The target is an HD domain-containing protein from Clupeocephala, possibly a single domain of it.

Target sequence: MKRLQVEHAPHCSHEAKLVKLADKLYNLRDLNRCTPVGWTAERVQDYFIWASEVVKGLRGTNPALEEKLDQLFQQRNVHI

Starting antibody Fv, numbered sequentially along each chain: VH: EVQLQQSGAELVKPGASVKLSCTASGFTFTNHIMHWVKQRPEQGLEWIGRIFPDIGLTKYDPKFQGKATITADTSSNTAYLQLSSLTSEDTAVYYCARGSFLSYWGQGTTLTVSS VL: DIVLTQSQKFMSTSVGDRVSVTCKASQNVRSTLAWYQQKPGQSPKALIYSASTRHSGVPDRFTGSGSGTDFTLTISNVQSEDLAEYFCQQGYSTPYTFGGGTKLEIK

Predicted complex (target, then binder):
């Protein structure tokens, strides 16, 4: 699941890249709002690091969405 | 209980290759990053690299690029460290560790490279 | 690479004392700094993550503080079992790096 997102991100259409950026933004905001049952702080951090790798493949698609994502990464101390 | 069980000590000759293993139990292997760390008395602890086991995505310290290859087998919940072209500088204890906080460590594997 | 410097290689103390182990980063690592304890013949044990958060099961006499570049591990009411080497580690920027260690001896 997560592997396909990282591998596929740089190779999909511009419109699909926009959807992927929006999905990551929504998912990361949701994760900050409510930690899933059974998740530890470390697992949340691992997820943010994984999400940052997906977003690397989407760079250059939409500066506004990318900036919002980068703010979330910085809040979690994920080096962008 | 989170456990990382590492393979046994290795004695190998210069120029050979070796593959060390780290088998996980007590957690979902694919949910966490796995790291490898080298320890020598004079050099201390050195981070070799990490892998996301579910996707095989790796990142290495440049000093270990070409020396180390990190892989994972999700069917056996095992991470691997392969070291190639062994020299005496590769003699060390090697640890696996789990998670972005490196919260859980294996017991270590002693590698001795000797002629 | 971000270099972590533990300026004291050896420290000597007595049971019941308070000691502070310092770690200085060459670049801002935010709060992404961990502390580890390694006893002779053992693997590292995680004590502190995110600069000041104790791992489960770590006694509250171990306190982490600091952010940015200057970090401290404080051990209050030192016990004989605290004889170990202490390492800081930054997980902010790859390659992740460790401090050179501070060996704590108990008189």
């Amino acid at each position: 699941m997560k592997r396909l997102q990282v591998e596929h991100a740089p190779h999909c259409s511009h419109e699909a890249k926009l959807v992927k950026l929006a999905d990551k933004l929504y998912n990361l905001r949701d994760l900050n709002r409510c930690t899933p049952v059974g998740w530890t702080a470390e697992r949340v951090q691992d997820y943010f690091i994984w999400a940052s790798e997906v977003v690397k493949g989407l760079r250059g698609t939409n500066p506004a969405l990318e900036e919002k994502l980068d703010q979330l990464f910085q809040q979690r101390n994920v080096h962008i | 209980e989170v456990q990382l069980q590492q393979s046994g000590a290795e004695l190998v000759k210069p120029g050979a290759s070796v593959k060390l293993s780290c088998t996980a139990s007590g957690f979902t292997f694919t949910n966490h990053i796995m790291h490898w760390v080298k320890q020598r008395p004079e050099q201390g602890l050195e981070w070799i690299g990490r892998i996301f086991p579910d996707i095989g995505l790796t990142k290495y310290d440049p000093k270990f690029q070409g020396k180390a290859t990190i892989t994972a087998d999700t069917s056996s919940n095992t991470a691997y460290l392969q070291l190639s072209s062994l020299t005496s500088e590769d003699t060390a204890v090697y640890y696996c560790a789990r998670g972005s906080f490196l919260s859980y460590w294996g017991q270590g594997t002693t590698l001795t490279v000797s002629s | 690479d971000i270099v972590l410097t533990q300026s004291q290689k050896f420290m000597s103390t007595s049971v019941g004392d308070r000691v502070s182990v310092t770690c200085k980063a060459s670049q801002n690592v935010r709060s992404t700094l961990a502390w580890y304890q390694q006893k002779p013949g053992q693997s590292p044990k995680a004590l502190i993550y995110s600069a000041s958060t104790r791992h489960s099961g770590v006694p509250d006499r171990f306190t982490g503080s600091g952010s940015g570049t200057d970090f401290t591990l404080t051990i209050s009411n030192v016990q004989s079992e605290d004889l170990a080497e202490y390492f800081c580690q930054q997980g902010y920027s790859t390659p992740y790096t460790f401090g050179g260690g501070t060996k704590l001896e108990i008189k």

All structures and effects on binding described here are model predictions, not measurements.

## Mutant 1

Heavy-chain I33F+L102H is made on the starting design. Ile33 in CDR-H1 contacts target Asp46 and Ile49, while Leu102 in CDR-H3 grazes target Glu42. The pair is computed to be favorable and becomes the template. Phe33 keeps the old contacts, and His102 gains a backbone hydrogen bond to Glu42. Firmer anchoring of that glutamate may help, although the replacements are not tested separately.

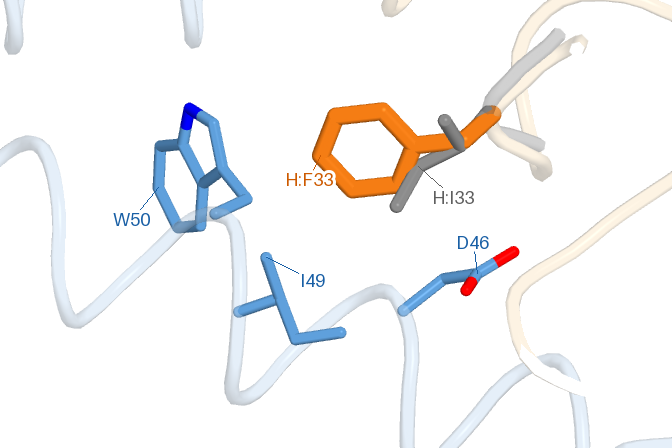
Heavy-chain I33F near target Asp46, Ile49 and Trp50, with the old side chain gray, the new one orange and target residues blue. Throughout, dashed lines are the polar contacts of just the one model drawn; the text counts only contacts that most of the models share.

## Mutant 2

In heavy-chain F101Y+S103I, both original residues hydrogen-bond to target Glu42, and Phe101 also lies against target Ala41 and Gln45. The calculation strongly disfavors this mutant. Tyr101 retains the packing, but hydrogen bonds to Glu42 vanish at heavy-chain positions 101 to 103. Isoleucine lacks serine's hydroxyl and may leave the carboxylate poorly satisfied.

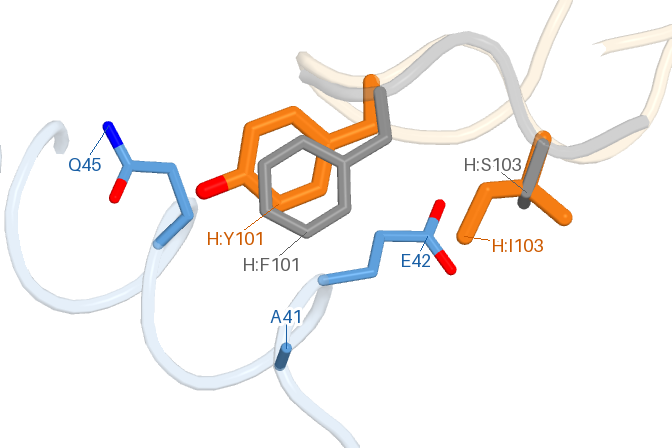
Heavy-chain F101Y+S103I with target Ala41, Glu42 and Gln45.

## Mutant 3

Heavy-chain F33R+G99Y replaces the ring beside target Asp46 and Ile49 and a CDR-H3 glycine that only skims target Glu42 and Asp46. It is computed to be highly unfavorable. No reliable binding pose emerges, so contacts cannot explain the result.

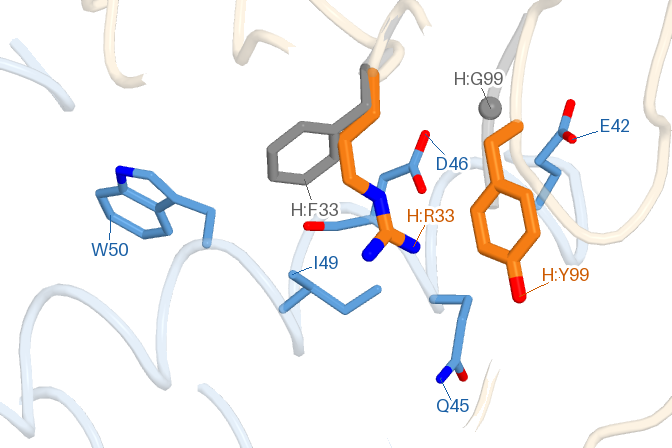
Heavy-chain F33R+G99Y laid onto the template's pose, with target Glu42, Gln45, Asp46, Ile49 and Trp50.

## Mutant 4

Heavy-chain F101Q+S103N puts amides at two positions that hydrogen-bond to target Glu42. This is strongly disfavored by the calculation. Gln101 finds no stable contact, Asn103 hardly reaches Glu42, and heavy-chain His32 and Ser100 lose their hydrogen bonds to target Asp46. Polarity alone apparently cannot substitute for the fit of the ring and the short hydroxyl side chain.

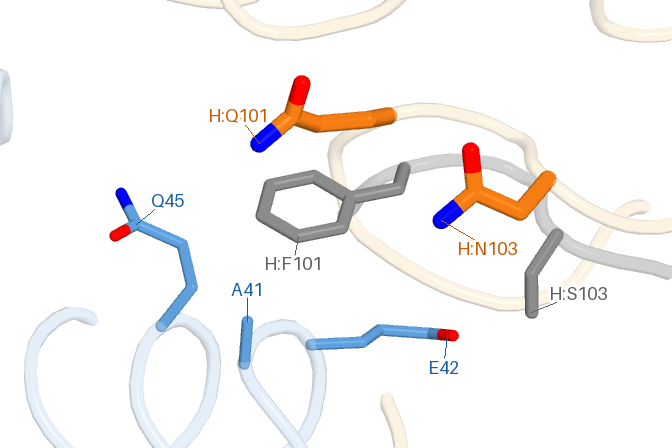
Heavy-chain F101Q+S103N with target Ala41, Glu42 and Gln45.

## Mutant 5

Heavy-chain F33I+S100G restores the original isoleucine beside target Asp46 and Ile49 and removes a serine that bonds to Asp46 through both backbone and side chain. The computed effect is very unfavorable. Gly100 keeps only the backbone bond, and heavy-chain His32 no longer bonds to Asp46. A more flexible CDR-H3, the missing ring or both may be responsible.

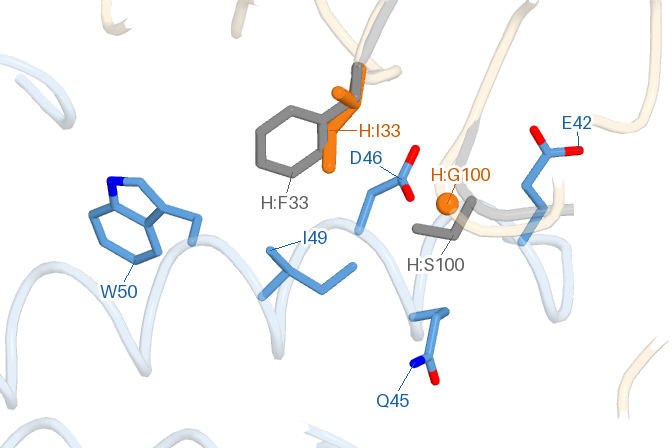
Heavy-chain F33I+S100G with target Glu42, Gln45, Asp46, Ile49 and Trp50.

## Mutant 6

In heavy-chain N31W+S100A, the outgoing Asn31 hydrogen-bonds to target Arg43, and Ser100 to target Asp46. The calculation favors the pair, which becomes the template. Trp31 rests against Arg43, Ala100 keeps the backbone bond and touches target Gln45, and heavy-chain Phe33 now reaches target Trp50. An indole suits an arginine neighbor, and added packing plausibly outweighs the lost hydrogen bonds.

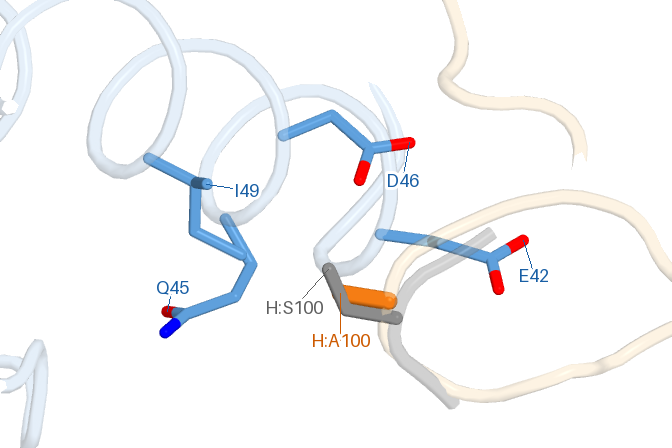
Heavy-chain S100A with target Glu42, Gln45, Asp46 and Ile49.

## Mutant 7

Heavy-chain W31Y+G99A changes the ring against target Arg43 and the glycine near target Glu42 and Asp46. It is computed to be strongly unfavorable. Tyr31 still meets Arg43 and Ala99 contacts Glu42, but heavy-chain His102 loses its backbone bond to Glu42. Even a methyl group may distort the loop, though the smaller ring could contribute.

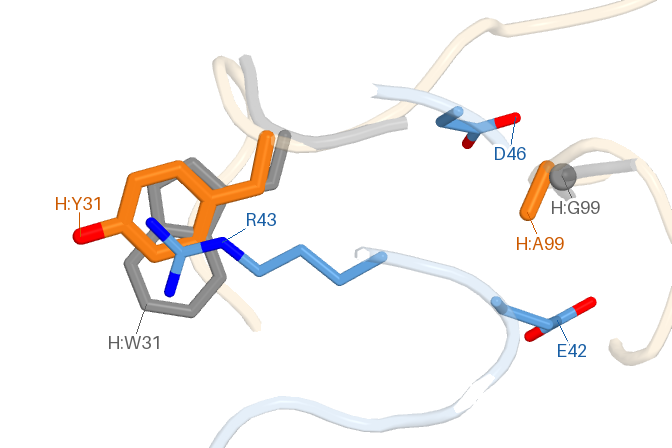
Heavy-chain W31Y+G99A with target Glu42, Arg43 and Asp46.

## Mutant 8

Light-chain S93I+Y96W alters CDR-L3, where Ser93 touches target His79 and Tyr96 has no lasting target contact. The pair is computed to be about neutral and is not retained. Ile93 stays against His79 and Trp96 reaches target Ile49, so extra contact does not necessarily improve predicted binding.

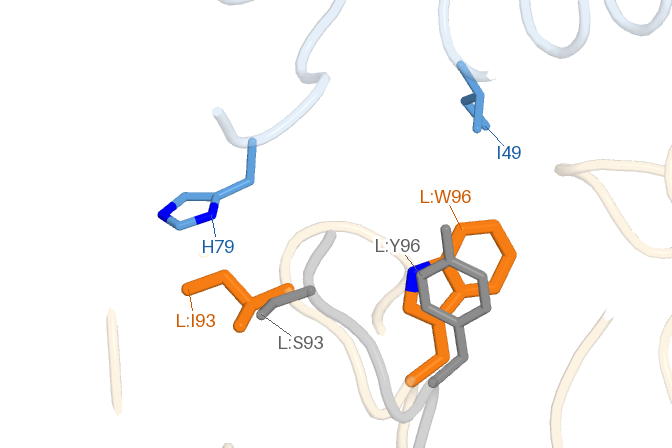
Light-chain S93I+Y96W with target Ile49 and His79.

## Mutant 9

Heavy-chain L57F+G99N replaces a CDR-H2 leucine beside target Glu53 and the glycine near target Glu42. The calculation disfavors it by a wide margin. Phe57 adds contact with target Val6 and Asn99 presses against Glu42, but heavy-chain Arg98 loses its salt bridge to Glu42. Crowding within CDR-H3 is a likely cause.

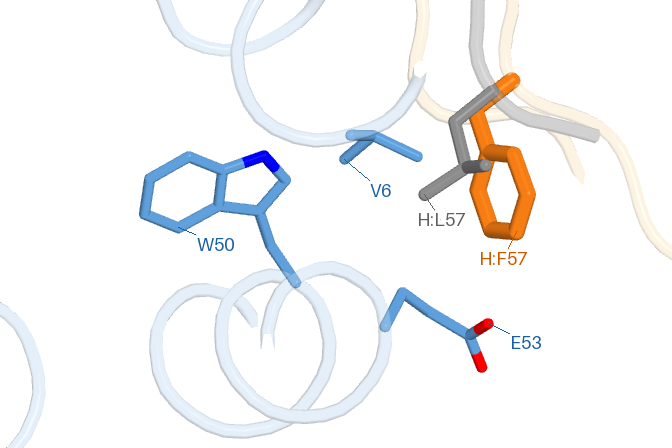
Heavy-chain L57F with target Val6, Trp50 and Glu53.

## Mutant 10

Heavy-chain W31Y+G99M again changes the residues next to target Arg43 and Glu42, respectively. The computed outcome is highly unfavorable. Tyr31 keeps the Arg43 contact, Met99 makes no consistent contact, and heavy-chain Ala100 separates from target Gln45 and Asp46. This suggests a displaced loop.

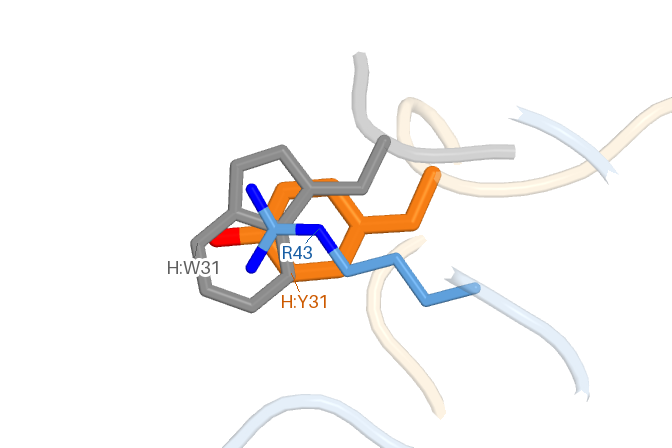
Heavy-chain W31Y with target Arg43.

## Mutant 11

Heavy-chain G99P + light-chain S93I replaces the glycine near target Glu42 and the serine against target His79. It is strongly disfavored by the calculation. Pro99 meets Glu42 and Ile93 keeps the His79 contact, but heavy-chain Phe33 and Phe52 both leave target Trp50. Since Ile93 is tolerated in mutant 8, the rigid proline is the likelier cause.

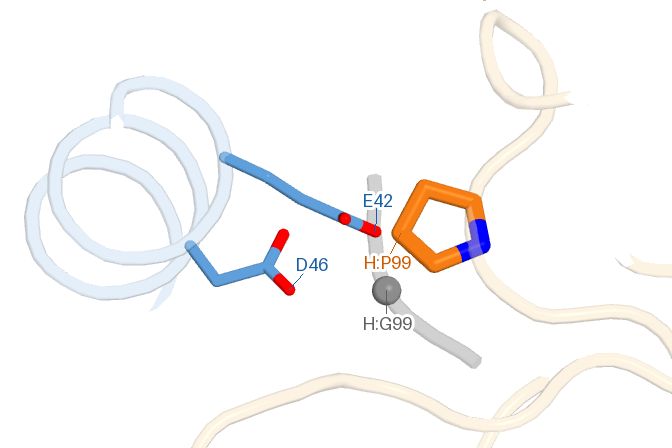
Heavy-chain G99P with target Glu42 and Asp46.

## Mutant 12

In heavy-chain H102Y + light-chain Y92S, His102 bonds through its backbone to target Glu42, and Tyr92 lies against target Asn77 and His79. The combination is computed to be unfavorable. Tyr102 preserves the bond, whereas Ser92 only brushes His79 and light-chain Arg30 loses its packing with Asn77. Removing the light-chain ring probably leaves this target loop less well covered.

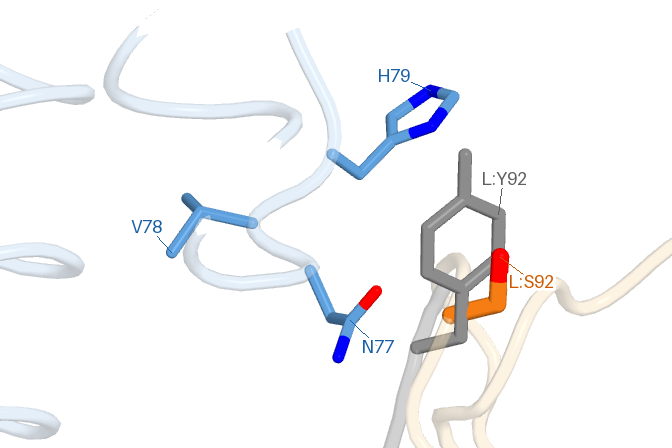
Light-chain Y92S with target Asn77, Val78 and His79.

## Mutant 13

Heavy-chain W31I+S103K replaces the indole against target Arg43 and the serine bonded to target Glu42. The calculation strongly disfavors this pair. Ile31 still touches Arg43, but Lys103 forms no stable contact, and heavy-chain Phe101 and His102 lose their bonds to Glu42. Despite its complementary charge, lysine seems too long for this site.

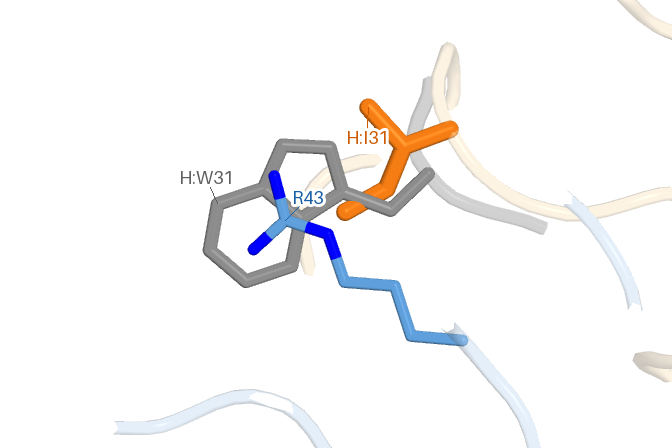
Heavy-chain W31I with target Arg43.

## Mutant 14

Heavy-chain F101A + light-chain S31Y removes the ring over target Ala41, Glu42 and Gln45 and a CDR-L1 hydrogen bond to target Asn77. It is computed to be very unfavorable. The model cannot place the antibody with confidence, so blame is uncertain, although losing so much packing surface is a plausible cause.

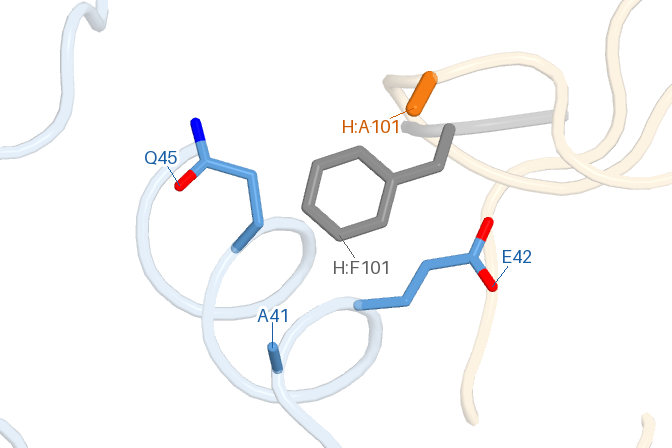
Heavy-chain F101A with target Ala41, Glu42 and Gln45.

## Mutant 15

Light-chain S31G+S93D replaces the serine bonded to target Asn77 and the one touching target His79. The calculation is essentially indifferent, and the template stands. Gly31 scarcely reaches Asn77, Asp93 stays beside His79, and light-chain Arg30 loses its bond to the backbone of target Gln74. These hydrogen bonds appear to contribute little.

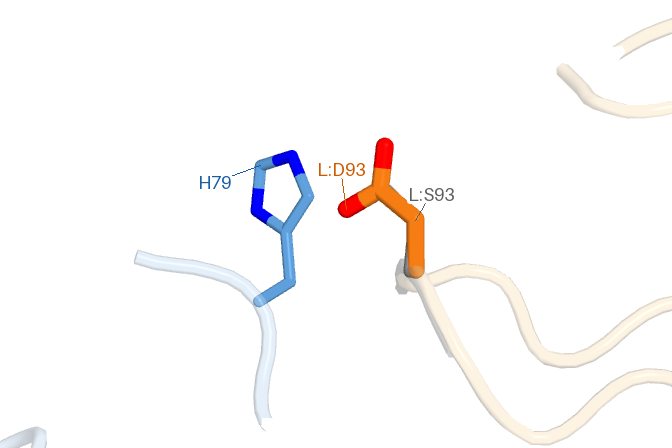
Light-chain S93D with target His79.

## Mutant 16

In light-chain T32V+S93I, Thr32 has only marginal contact with target Asn77, and Ser93 touches target His79. This mutant is favored by the calculation and becomes the template. Val32 sits against Asn77 and Ile93 against His79, while light-chain Ser31 gives up its bond to Asn77. Heavy-chain Trp31 gains contact with target Trp39 and a backbone bond to target Arg43. Closer nonpolar packing may explain the gain, but neither replacement is isolated.

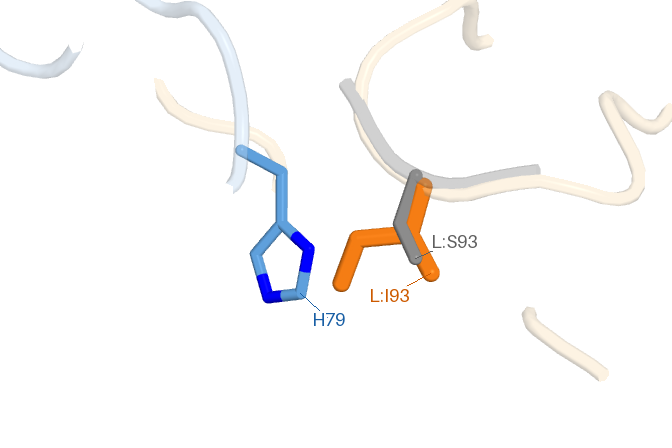
Light-chain S93I with target His79.

## Mutant 17

Heavy-chain F33Y+A100G changes the ring against target Asp46, Ile49 and Trp50 and the alanine against target Gln45. The result is computed to be strongly unfavorable. Both new residues make backbone bonds to Asp46, but their Trp50 and Gln45 contacts disappear, as does the salt bridge from heavy-chain Lys59 to target Glu53. As in mutant 5, Gly100 may loosen the loop, but position 33 changes in both cases.

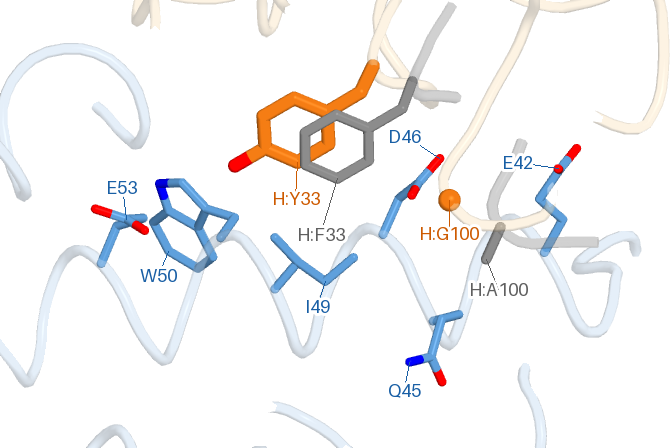
Heavy-chain F33Y+A100G with target Glu42, Gln45, Asp46, Ile49, Trp50 and Glu53.

## Final design and target preferences

The best design is mutant 16, carrying heavy-chain N31W+I33F+S100A+L102H and light-chain T32V+S93I. It is computed to be far more favorable than the start, with a confidently predicted interface.

Final sequence: VH: EVQLQQSGAELVKPGASVKLSCTASGFTFTWHFMHWVKQRPEQGLEWIGRIFPDIGLTKYDPKFQGKATITADTSSNTAYLQLSSLTSEDTAVYYCARGAFHSYWGQGTTLTVSS VL: DIVLTQSQKFMSTSVGDRVSVTCKASQNVRSVLAWYQQKPGQSPKALIYSASTRHSGVPDRFTGSGSGTDFTLTISNVQSEDLAEYFCQQGYITPYTFGGGTKLEIK

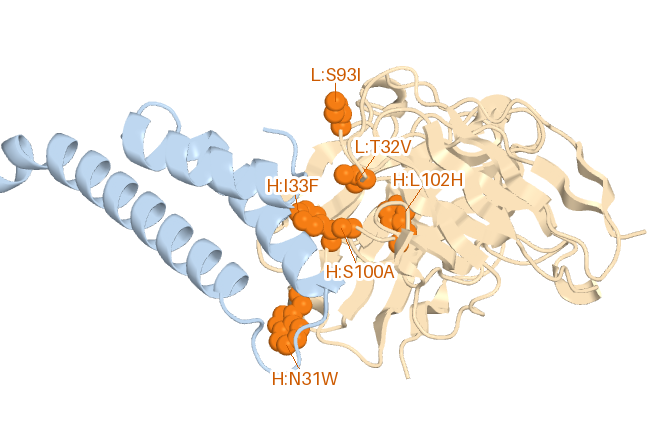
The final complex, with the target pale blue, the binder pale orange and side chains that differ from the start as orange spheres.

The predictions favor a binder that grips the target helix from Ala41 to Glu53. Target Glu42 is held by a salt bridge from heavy-chain Arg98, backbone hydrogen bonds from positions 101 to 103 and the Ser103 hydroxyl. Target Asp46 bonds to heavy-chain His32 and the backbone of Ala100, whose methyl meets target Gln45. Heavy-chain Arg50 and Lys59 balance target Glu53, though neither is varied.

Around these polar anchors, the predictions favor heavy-chain aromatics: Trp31 against target Trp39 and Arg43, Phe33 against target Ile49 and Trp50, and Phe101 over target Ala41 and Gln45. At target Asn77 and His79, they favor light-chain Tyr92 with nonpolar Val32 and Ile93, although position 93 is tolerant.

With the caveat that all replacements come in pairs, the predictions argue against any side chain at heavy-chain position 99, glycine at 100, and replacing heavy-chain Phe101 or Ser103. New contacts are generally a poor trade if they disturb the hydrogen bonds around target Glu42 and Asp46.